Nanobody variants against archaeal translation initiation factor 1A

The binder covers a patch of archaeal translation initiation factor 1A where beta strands meet several loops. The patch mixes nonpolar side chains with exposed backbone and a few acidic groups, and it takes in a stretch near the target's C terminus.

Target sequence: MQRRSHKKKKTPEAPITRVRLPHEDEGEMFGIVAQLHGSNQIRIACADGQERMCRIPGKMRKRVWMRQNDLVIVKLWDFQPSKADVVWRFLGNQVEWLRRNGHLEGLSI

Starting nanobody sequence: QVQLVETGGGLVQPGGSLRLSCTASGFTSRYGVMNWVRQAPGKGLEWLSGISVRYGYTSYADSVKGRFTISRDNAKNTLYLQMNSLQPDDTAVYFCARSFPMFAGRPVGGMEYWGQGTQVTVSS

Backbone model:
């Protein structure tokens, strides 16, 4: 059944005290999902200005559903930094926390 | 307010080299890409190269790859373009411009700020 037939309860989000950030010394950065390509590949606009075809690791793909415009963290491949893996996907309340705390300044979101 | 000022243009002989500079002021954001773009007489705008402010990742158009080098001095907030092996068809007005890193239209349509341009002429 779609969600038109039951009222959702609320959803008080738990207070957010800590949100994952990219570990830039390990090749991680923010990205925005630009386009989905099949089940395990996504084109992502990355914070360094490069658009990359990124892989969703299988363990993550089974647990996380990606959508266009989702904020993510990617990790660049050691020997081919034109490619990356998705390592995290933020939920809306996490994105808002990041924005309020200045972590997204200049990313046009 | 953001200001971008290019310097270093001029007349150079074929095969010569020239270094352009762009001093940026007024931007405060953590992210951004600084770009070089040129416009040859009678032609449209051509993106040449970009460098990420925070990450230092560089990219080049195929037409200049290997001959031009983009770099940036963070302490002076100055962008450079080293141009080697210049030929007459490199003659153009050269602009520096700033874009957001996640703008989907990464060609010149995503530039938020532009300098006034500096003329480069390659002629014997």
């Amino acid at each position: 059944m779609q969600r038109r037939s039951h009222k959702k309860k609320k959803t008080p989000e738990a207070p957010i005290t800590r949100v994952r950030l990219p570990h830039e010394d390990e090749g991680e950065m923010f990205g925005i999902v630009a386009q989905l390509h099949g089940s395990n590949q996504i084109r992502i606009a990355c914070a360094d200005g490069q658009e990359r075809m990124c892989r969703i690791p299988g363990k993550m793909r089974k647990r996380v559903w990606m959508r266009q415009n989702d904020l993510v963290i990617v990790k660049l491949w050691d020997f081919q930094p034109s490619k990356a893996d998705v390592v995290w996907r933020f939920l809306g309340n996490q994105v808002e926390w990041l924005r309020r705390n200045g972590h997204l300044e200049g990313l046009s979101i | 307010q953001v200001q971008l000022v290019e310097t270093g243009g001029g007349l150079v002989q074929p095969g010569g080299s020239l270094r352009l500079s762009c001093t940026a002021s007024g931007f405060t954001s953590r992210y951004g890409v600084m770009n070089w773009v040129r416009q040859a007489p009678g032609k449209g705008l051509e993106w040449l190269s970009g460098i990420s402010v925070r990450y230092g990742y560089t990219s080049y158009a195929d037409s200049v790859k290997g001959r031009f080098t983009i770099s940036r001095d963070n302490a002076k907030n100055t962008l450079y373009l080293q141009m080697n092996s210049l030929q007459p068809d490199d003659t153009a007005v050269y602009f520096c411009a700033r874009s957001f890193p996640m703008f989907a239209g990464r060609p010149v349509g995503g530039m938020e700020y532009w300098g006034q341009g500096t003329q480069v002429t390659v002629s014997s």

The structures and outcomes described here are computed, with each design judged at its predicted interface, and none is measured. Residues are numbered sequentially along each chain, not by an antibody scheme.

On the target, the strands supply Met29 to Ile32, Ala45, Cys46, Gly49 and Gln50, while the loops supply Glu24, Ala47, Asp48 and Gly102 to Ser108. The nanobody meets them with its three binding loops, CDR1, CDR2 and CDR3. Each round makes one binder mutation in the working design, the best sequence so far, and is compared with it.

In round 1, Pro101Asn in CDR3 ranks far lower than the starting design. The proline rests against target Ala47, whereas the asparagine variant cannot be placed reliably on the target. Proline both restricts the backbone and offers a compact nonpolar surface, and losing either property could be responsible.

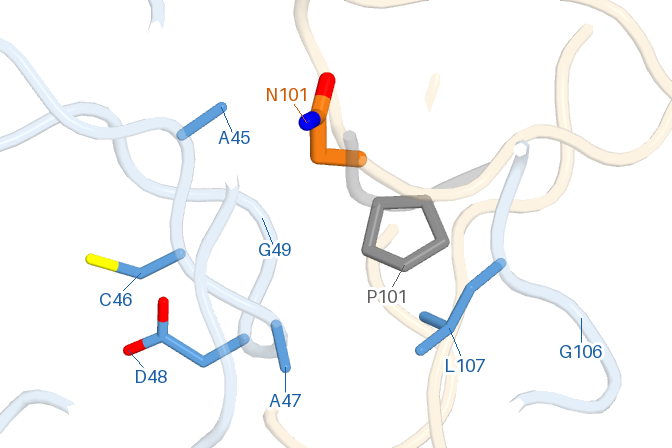
Pro101Asn is shown near target Ala47, Gly106 and Leu107, with the old side chain gray, the new one orange and the target's residues blue. In every panel, a dashed line is a polar contact in that particular model; a bond that most other predictions lack is treated as absent in the text.

Round 2 makes Ser52Tyr in CDR2, and the calculation strongly disfavors it. The small serine lies against target Asp48. With tyrosine no trustworthy complex emerges, perhaps because an aromatic ring has no room so close to that loop.

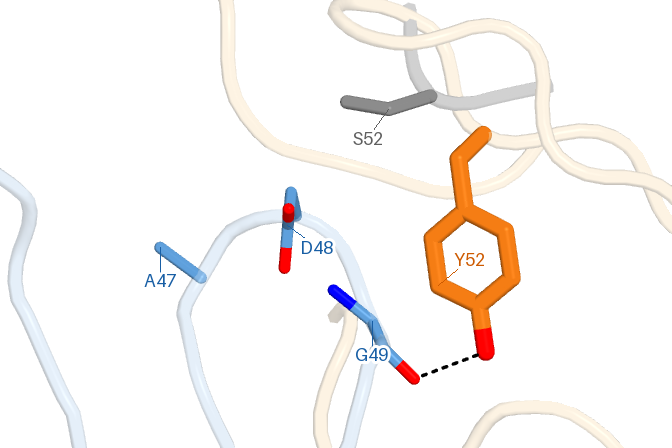
Ser52Tyr is shown with target Ala47, Asp48 and Gly49.

Tyr31Thr in CDR1, round 3, is predicted to impair binding severely. The tyrosine spans target Ala47, Gly106 and Leu107, bridging separate parts of the chain. Threonine is probably too short to do the same, although the variant's position is too uncertain to confirm this.

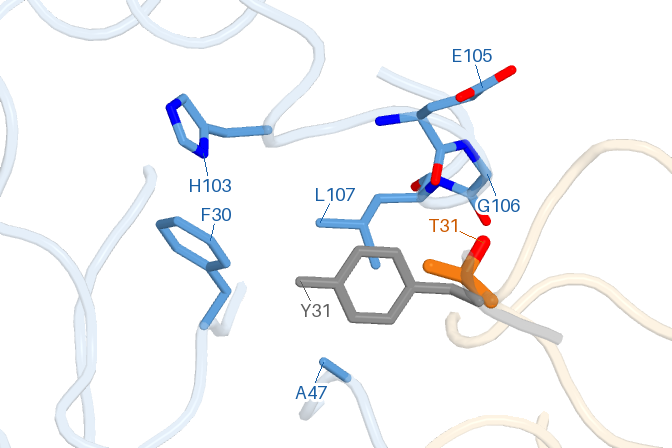
Tyr31Thr is laid onto the earlier design's pose, near target Ala47, Gly106 and Leu107.

In round 4, Ser52Thr ranks far lower. Threonine keeps the hydroxyl and adds only a methyl group, yet the contact with target Asp48 gives way to an ill-defined complex. Even a branch at the beta carbon seems more than this site accepts.

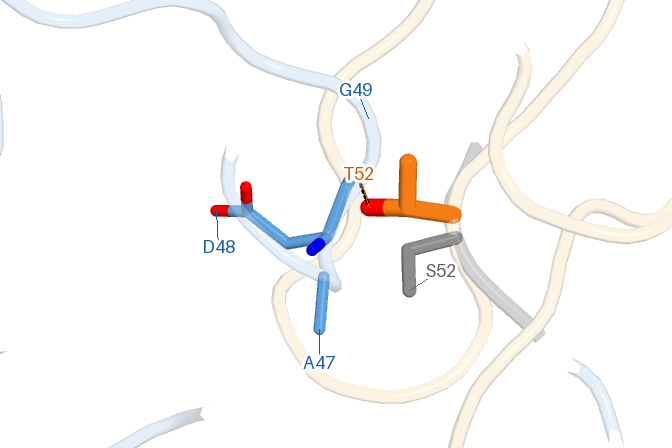
Ser52Thr appears beside target Ala47, Asp48 and Gly49.

With Tyr31Ser in round 5, the nanobody is much less likely to bind, by the model. No dependable arrangement replaces the ring's contacts with target Ala47, Gly106 and Leu107. Serine and threonine both retain a hydroxyl, so the tyrosine's value probably lies in its reach and broad aromatic face.

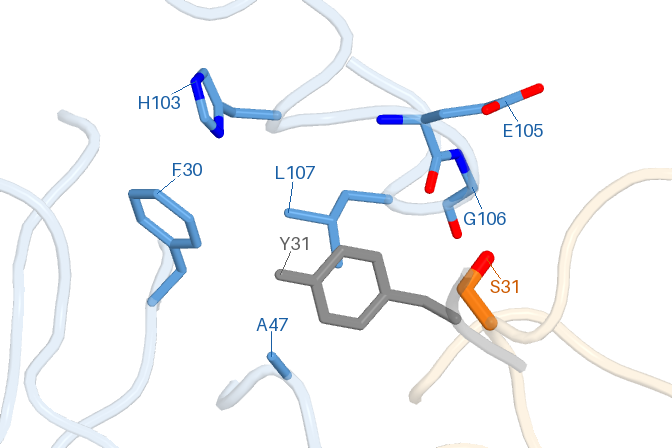
Tyr31Ser is overlaid on the earlier design's pose, with target Phe30, Ala47, Gly106 and Leu107.

Round 6 tests Pro101Met, which is heavily disfavored. Methionine could in principle supply a nonpolar contact with target Ala47 as proline does, but the model finds no convincing way to dock the variant. Nonpolar character alone therefore seems insufficient here.

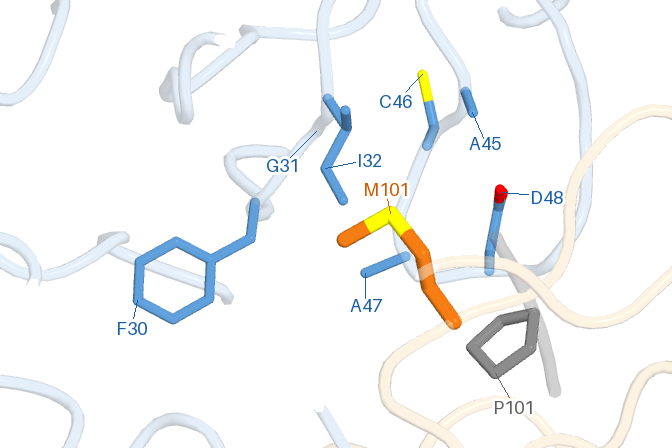
Pro101Met is drawn with target Phe30 to Ile32 and Ala45 to Asp48.

In round 7, Arg54Phe in CDR2 ranks about level with the working design and is not kept. The arginine forms a salt bridge with target Glu24, while phenylalanine simply leans on that residue. Binder Tyr55 also loses its hydrogen bond and packing with Glu24. In exchange, binder Arg30 takes up a salt bridge to Glu24, and binder Tyr31 gains contact with target Phe30. These gains plausibly offset the losses.

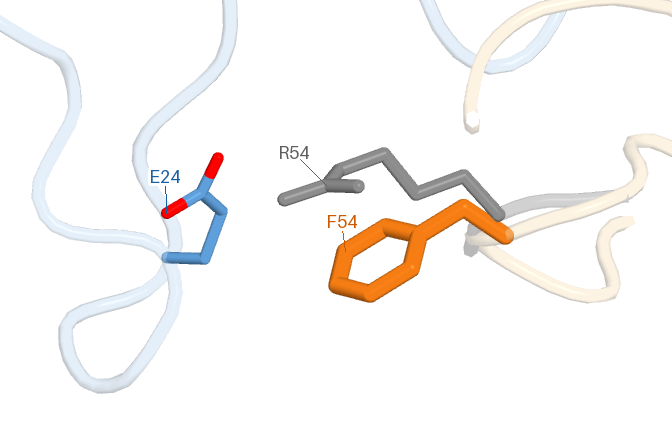
Arg54Phe is shown with target Glu24.

Tyr55Asn in CDR2, round 8, leaves predicted binding essentially unchanged. The tyrosine hydrogen bonds to target Glu24 and lies against Glu24, Met29, Ala47 and Asp48. Asparagine reaches only Asp48, but hydrogen bonds to it. Binder Ser52 gains a hydrogen bond to the Asp48 backbone, while binder Tyr57 stops touching that residue. New polar contacts appear to compensate for the smaller packing surface. The starting sequence remains the working design.

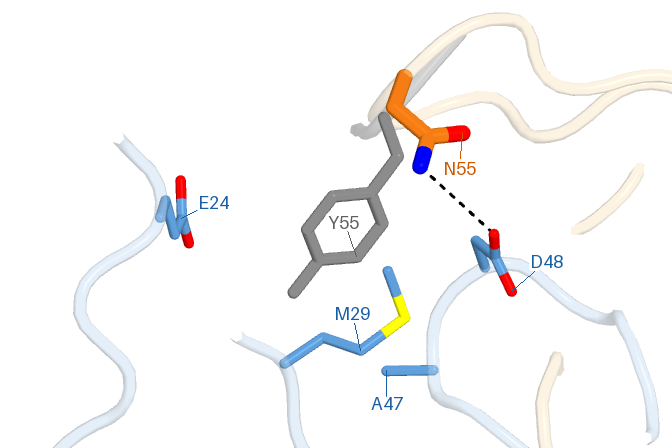
Tyr55Asn is shown among target Glu24, Met29, Ala47 and Asp48.

In round 9, Pro107Asp in the binder's CDR3 ranks higher. Neither residue makes a lasting contact with the target, so the contacts do not explain the gain. An indirect effect on the loop's shape or charge is possible. The mutation enters the working design.

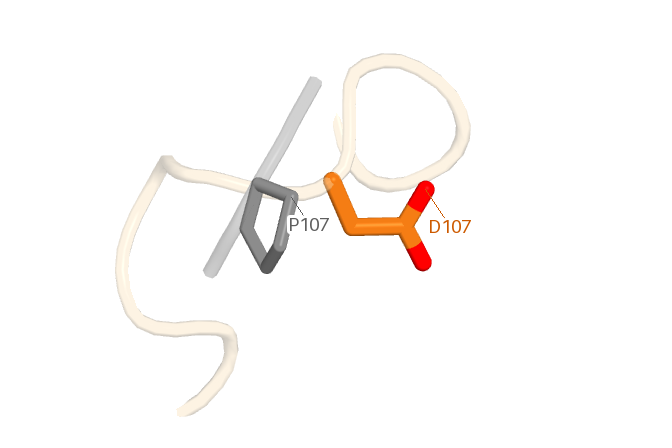
Pro107Asp is shown with no target residue close enough to be drawn.

Round 10 makes Ser52Phe, which is predicted to impair binding greatly. Where serine fits against target Asp48, phenylalanine leaves the nanobody without a credible placement. Tyrosine, threonine and phenylalanine differ in polarity but are all larger than serine, which makes crowding the simplest interpretation.

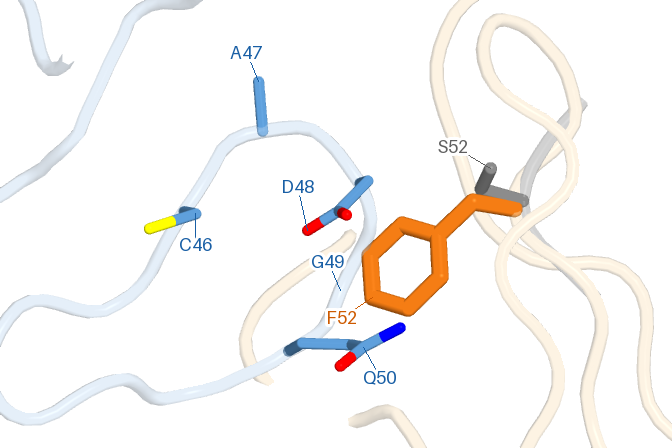
Ser52Phe is laid onto the earlier design's pose, beside target Cys46 to Gln50.

Tyr55Ile, in round 11, ranks far below the working design. The tyrosine's contacts with target Glu24, Met29, Ala47 and Asp48 have no reliable counterpart, because the variant's orientation is uncertain. Since asparagine is tolerated, loss of the ring is unlikely to be the whole cause. Tyrosine and asparagine can each donate a hydrogen bond to an acidic neighbor, which the branched, nonpolar isoleucine side chain cannot.

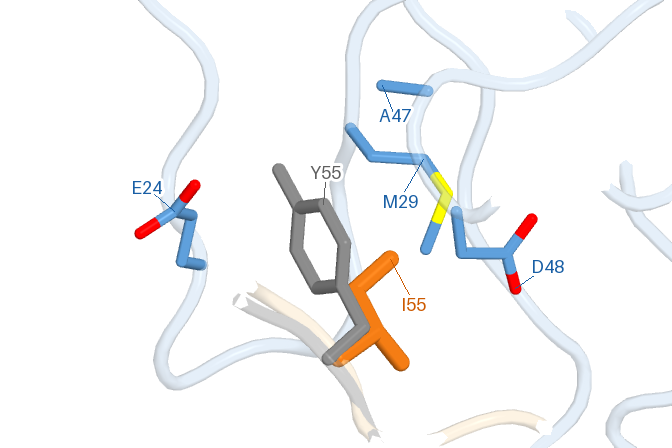
Tyr55Ile is overlaid on the earlier design's pose, with target Glu24, Met29, Ala47 and Asp48.

In round 12, Phe100Ser in CDR3 is predicted to improve binding greatly. The phenylalanine lies over target Gly106 and Ser108. Serine instead touches target Leu107 and hydrogen bonds to its backbone. Binder Glu112 also gains a hydrogen bond to target Ser108, and binder Tyr31 gains contact with target Phe30. A small polar residue may let the nanobody settle against backbone that the ring would obstruct. The working design now carries Phe100Ser/Pro107Asp.

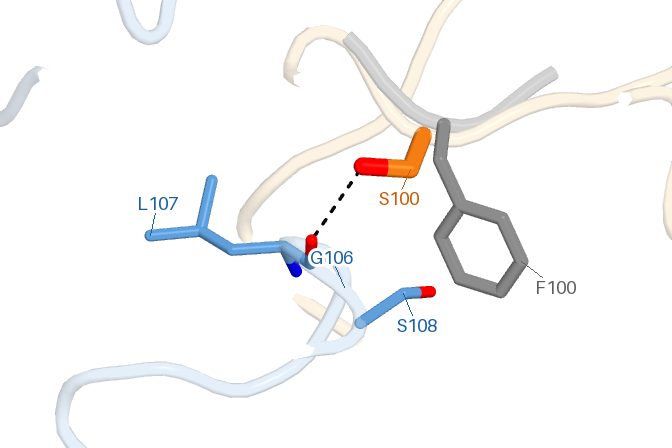
Phe100Ser is shown with target Gly106, Leu107 and Ser108.

Round 13 tests Ser29Arg in CDR1, and the ranking hardly moves. Serine sits against target Glu105, whereas arginine only grazes it and forms no salt bridge, despite the opposite charges. Binder Tyr31 picks up contact with Glu105, which may even things out. Serine stays in the working design.

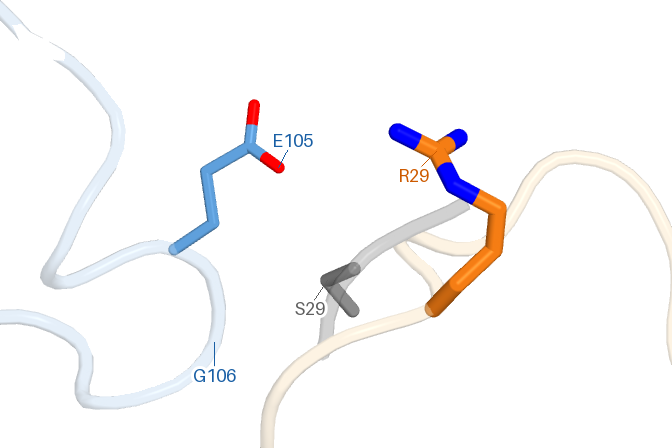
Ser29Arg appears near target Glu105 and Gly106.

With Ser100Thr in round 14, the nanobody is about as likely to bind as before, by the model. Threonine touches target Leu107 and Ser108 but lacks serine's hydrogen bond to the backbone, and the bond from binder Glu112 to target Ser108 also disappears. Binder Met102 gains target Ser108 while losing Gly31 and Ala47. Because those hydrogen bonds can go at little cost, the advantage over phenylalanine may owe more to small size than to any one bond. Serine is retained.

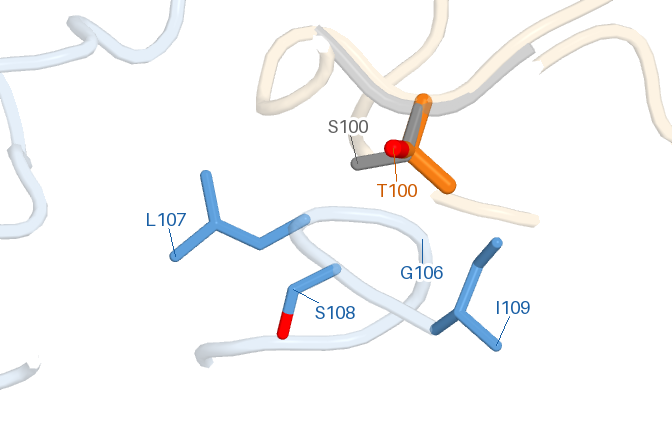
Ser100Thr is drawn with target Gly106, Leu107, Ser108 and Ile109.

Pro101Leu, round 15, is strongly disfavored by the calculation. In the current working design the proline touches both Ala47 and Leu107 of the target. The leucine variant has no well-defined position, which could reflect its extra bulk or a less constrained CDR3.

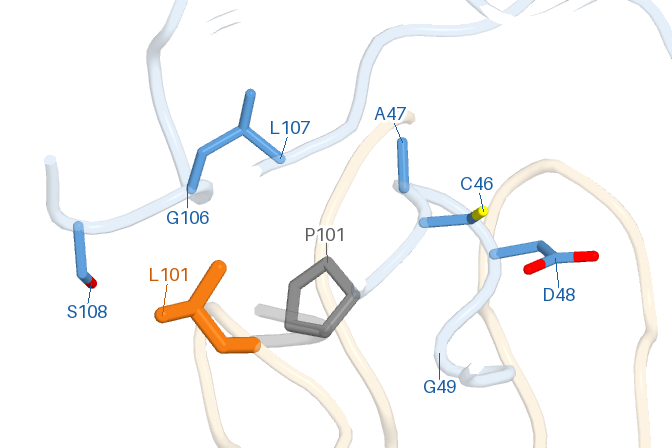
Pro101Leu is laid onto the earlier design's pose, near target Ala47, Gly49, Gly106 and Leu107.

In round 16, Pro101Ala ranks far lower. Alanine keeps the contact with target Ala47, loses Leu107, and forms backbone-to-backbone hydrogen bonds with target Gly49 and Gly106. Next door, binder Ser100 switches its hydrogen bond from the Leu107 backbone to target Ser108, and binder Glu112 loses its bond to Ser108. Alanine is small, so bulk cannot explain every result here. More likely, the proline ring holds the loop in a shape that suits the site.

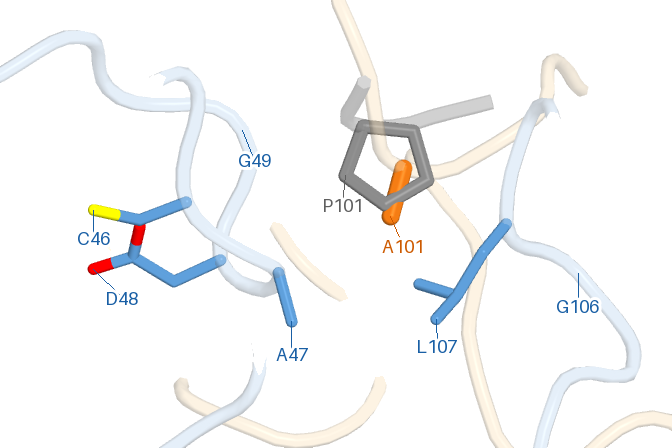
Pro101Ala is shown with target Ala47, Gly49, Gly106 and Leu107.

Round 17 repeats Pro101Met, now alongside Phe100Ser/Pro107Asp, and it is again predicted to impair binding severely. Proline's fit against target Ala47 and Leu107 is replaced by an unreliable complex. The other changes in CDR3 apparently do not relax the preference for proline.

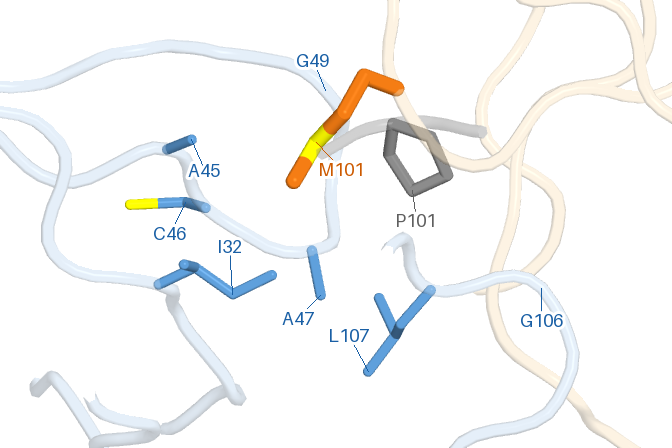
Pro101Met appears among target Ile32, Ala45, Ala47 and Leu107.

Met102Ile in CDR3, round 18, is neither favored nor disfavored to any clear degree. Methionine stretches across target Phe30, Gly31, Ile32, Ala45, Cys46, Ala47 and Leu107. The shorter isoleucine keeps only Ile32, Ala45 and Leu107, suggesting that covering these nonpolar side chains does most of the job. The working design keeps methionine.

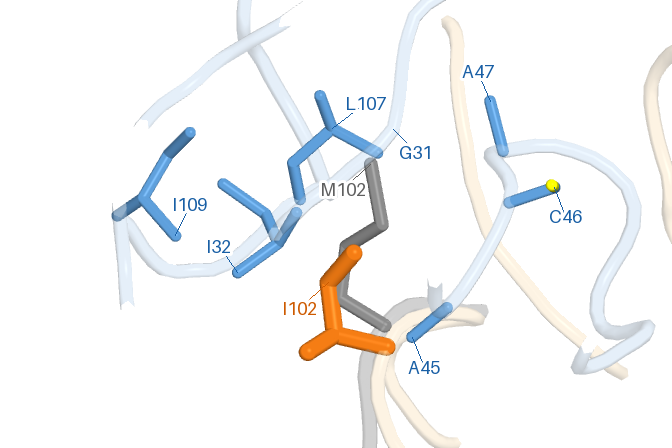
Met102Ile is shown with target Gly31, Ile32, Ala45, Cys46, Ala47 and Leu107.

In round 19, Tyr57Thr in CDR2 makes the nanobody more likely to bind, by the model. Both residues touch target Asp48 and Gln50, but threonine adds a hydrogen bond to Asp48. Its hydroxyl, held close to the backbone, seems better placed for that partner than the one at the tip of tyrosine. Binder Ser100 loses its packing against target Leu107, but the balance is favorable and the mutation is kept.

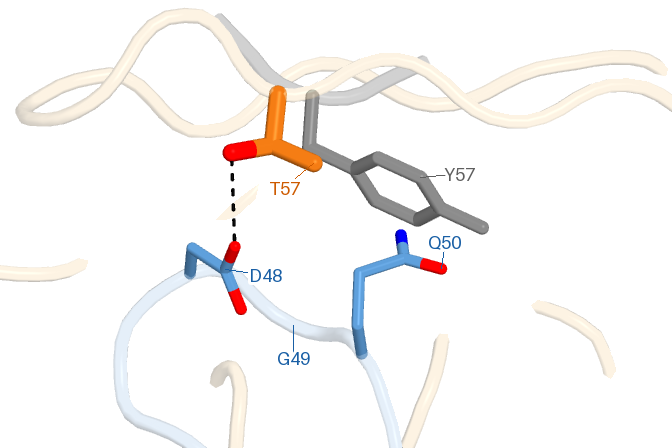
Tyr57Thr is shown beside target Asp48, Gly49 and Gln50.

The best design of the series is Tyr57Thr/Phe100Ser/Pro107Asp. It ranks far higher than the start, and its interface is predicted with confidence.

Final nanobody sequence: QVQLVETGGGLVQPGGSLRLSCTASGFTSRYGVMNWVRQAPGKGLEWLSGISVRYGTTSYADSVKGRFTISRDNAKNTLYLQMNSLQPDDTAVYFCARSSPMFAGRDVGGMEYWGQGTQVTVSS

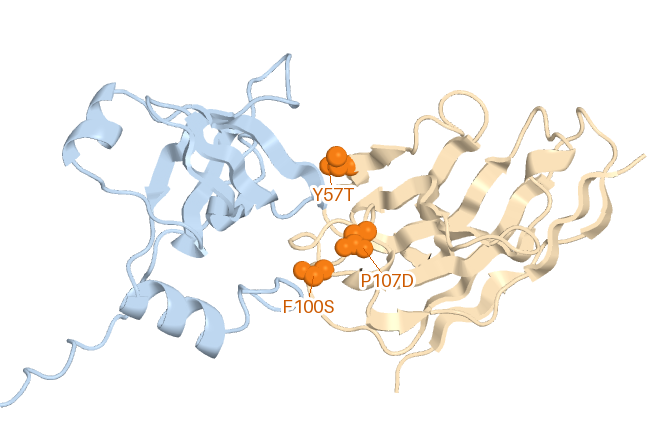
The whole final complex is shown with the target pale blue, the binder pale orange and the side chains that differ from the start as orange spheres.

The predictions favor a binder that fits closely around target Ala47 and Leu107. Binder Tyr31 and Pro101 appear to carry this part of the interface, the first with a broad aromatic side chain and the second with a compact, rigid ring. Beside them, binder position 102 covers target Ile32, Ala45 and Leu107 with a nonpolar side chain, either methionine or isoleucine. At binder position 100, a small hydroxyl-bearing residue is preferred to phenylalanine.

Toward target Glu24 and Asp48, the predictions mostly favor polar partners in CDR2: a small serine at 52, a hydrogen bond donor such as tyrosine or asparagine at 55, and threonine over tyrosine at 57. The salt bridge from binder Arg54 seems replaceable when another arginine can take it over. Aspartate is favored over proline at binder position 107, for reasons the contacts do not reveal. The changes to avoid in the binder, by these calculations, are enlarging Ser52, shrinking Tyr31 to a small polar residue, placing isoleucine at 55 and replacing Pro101.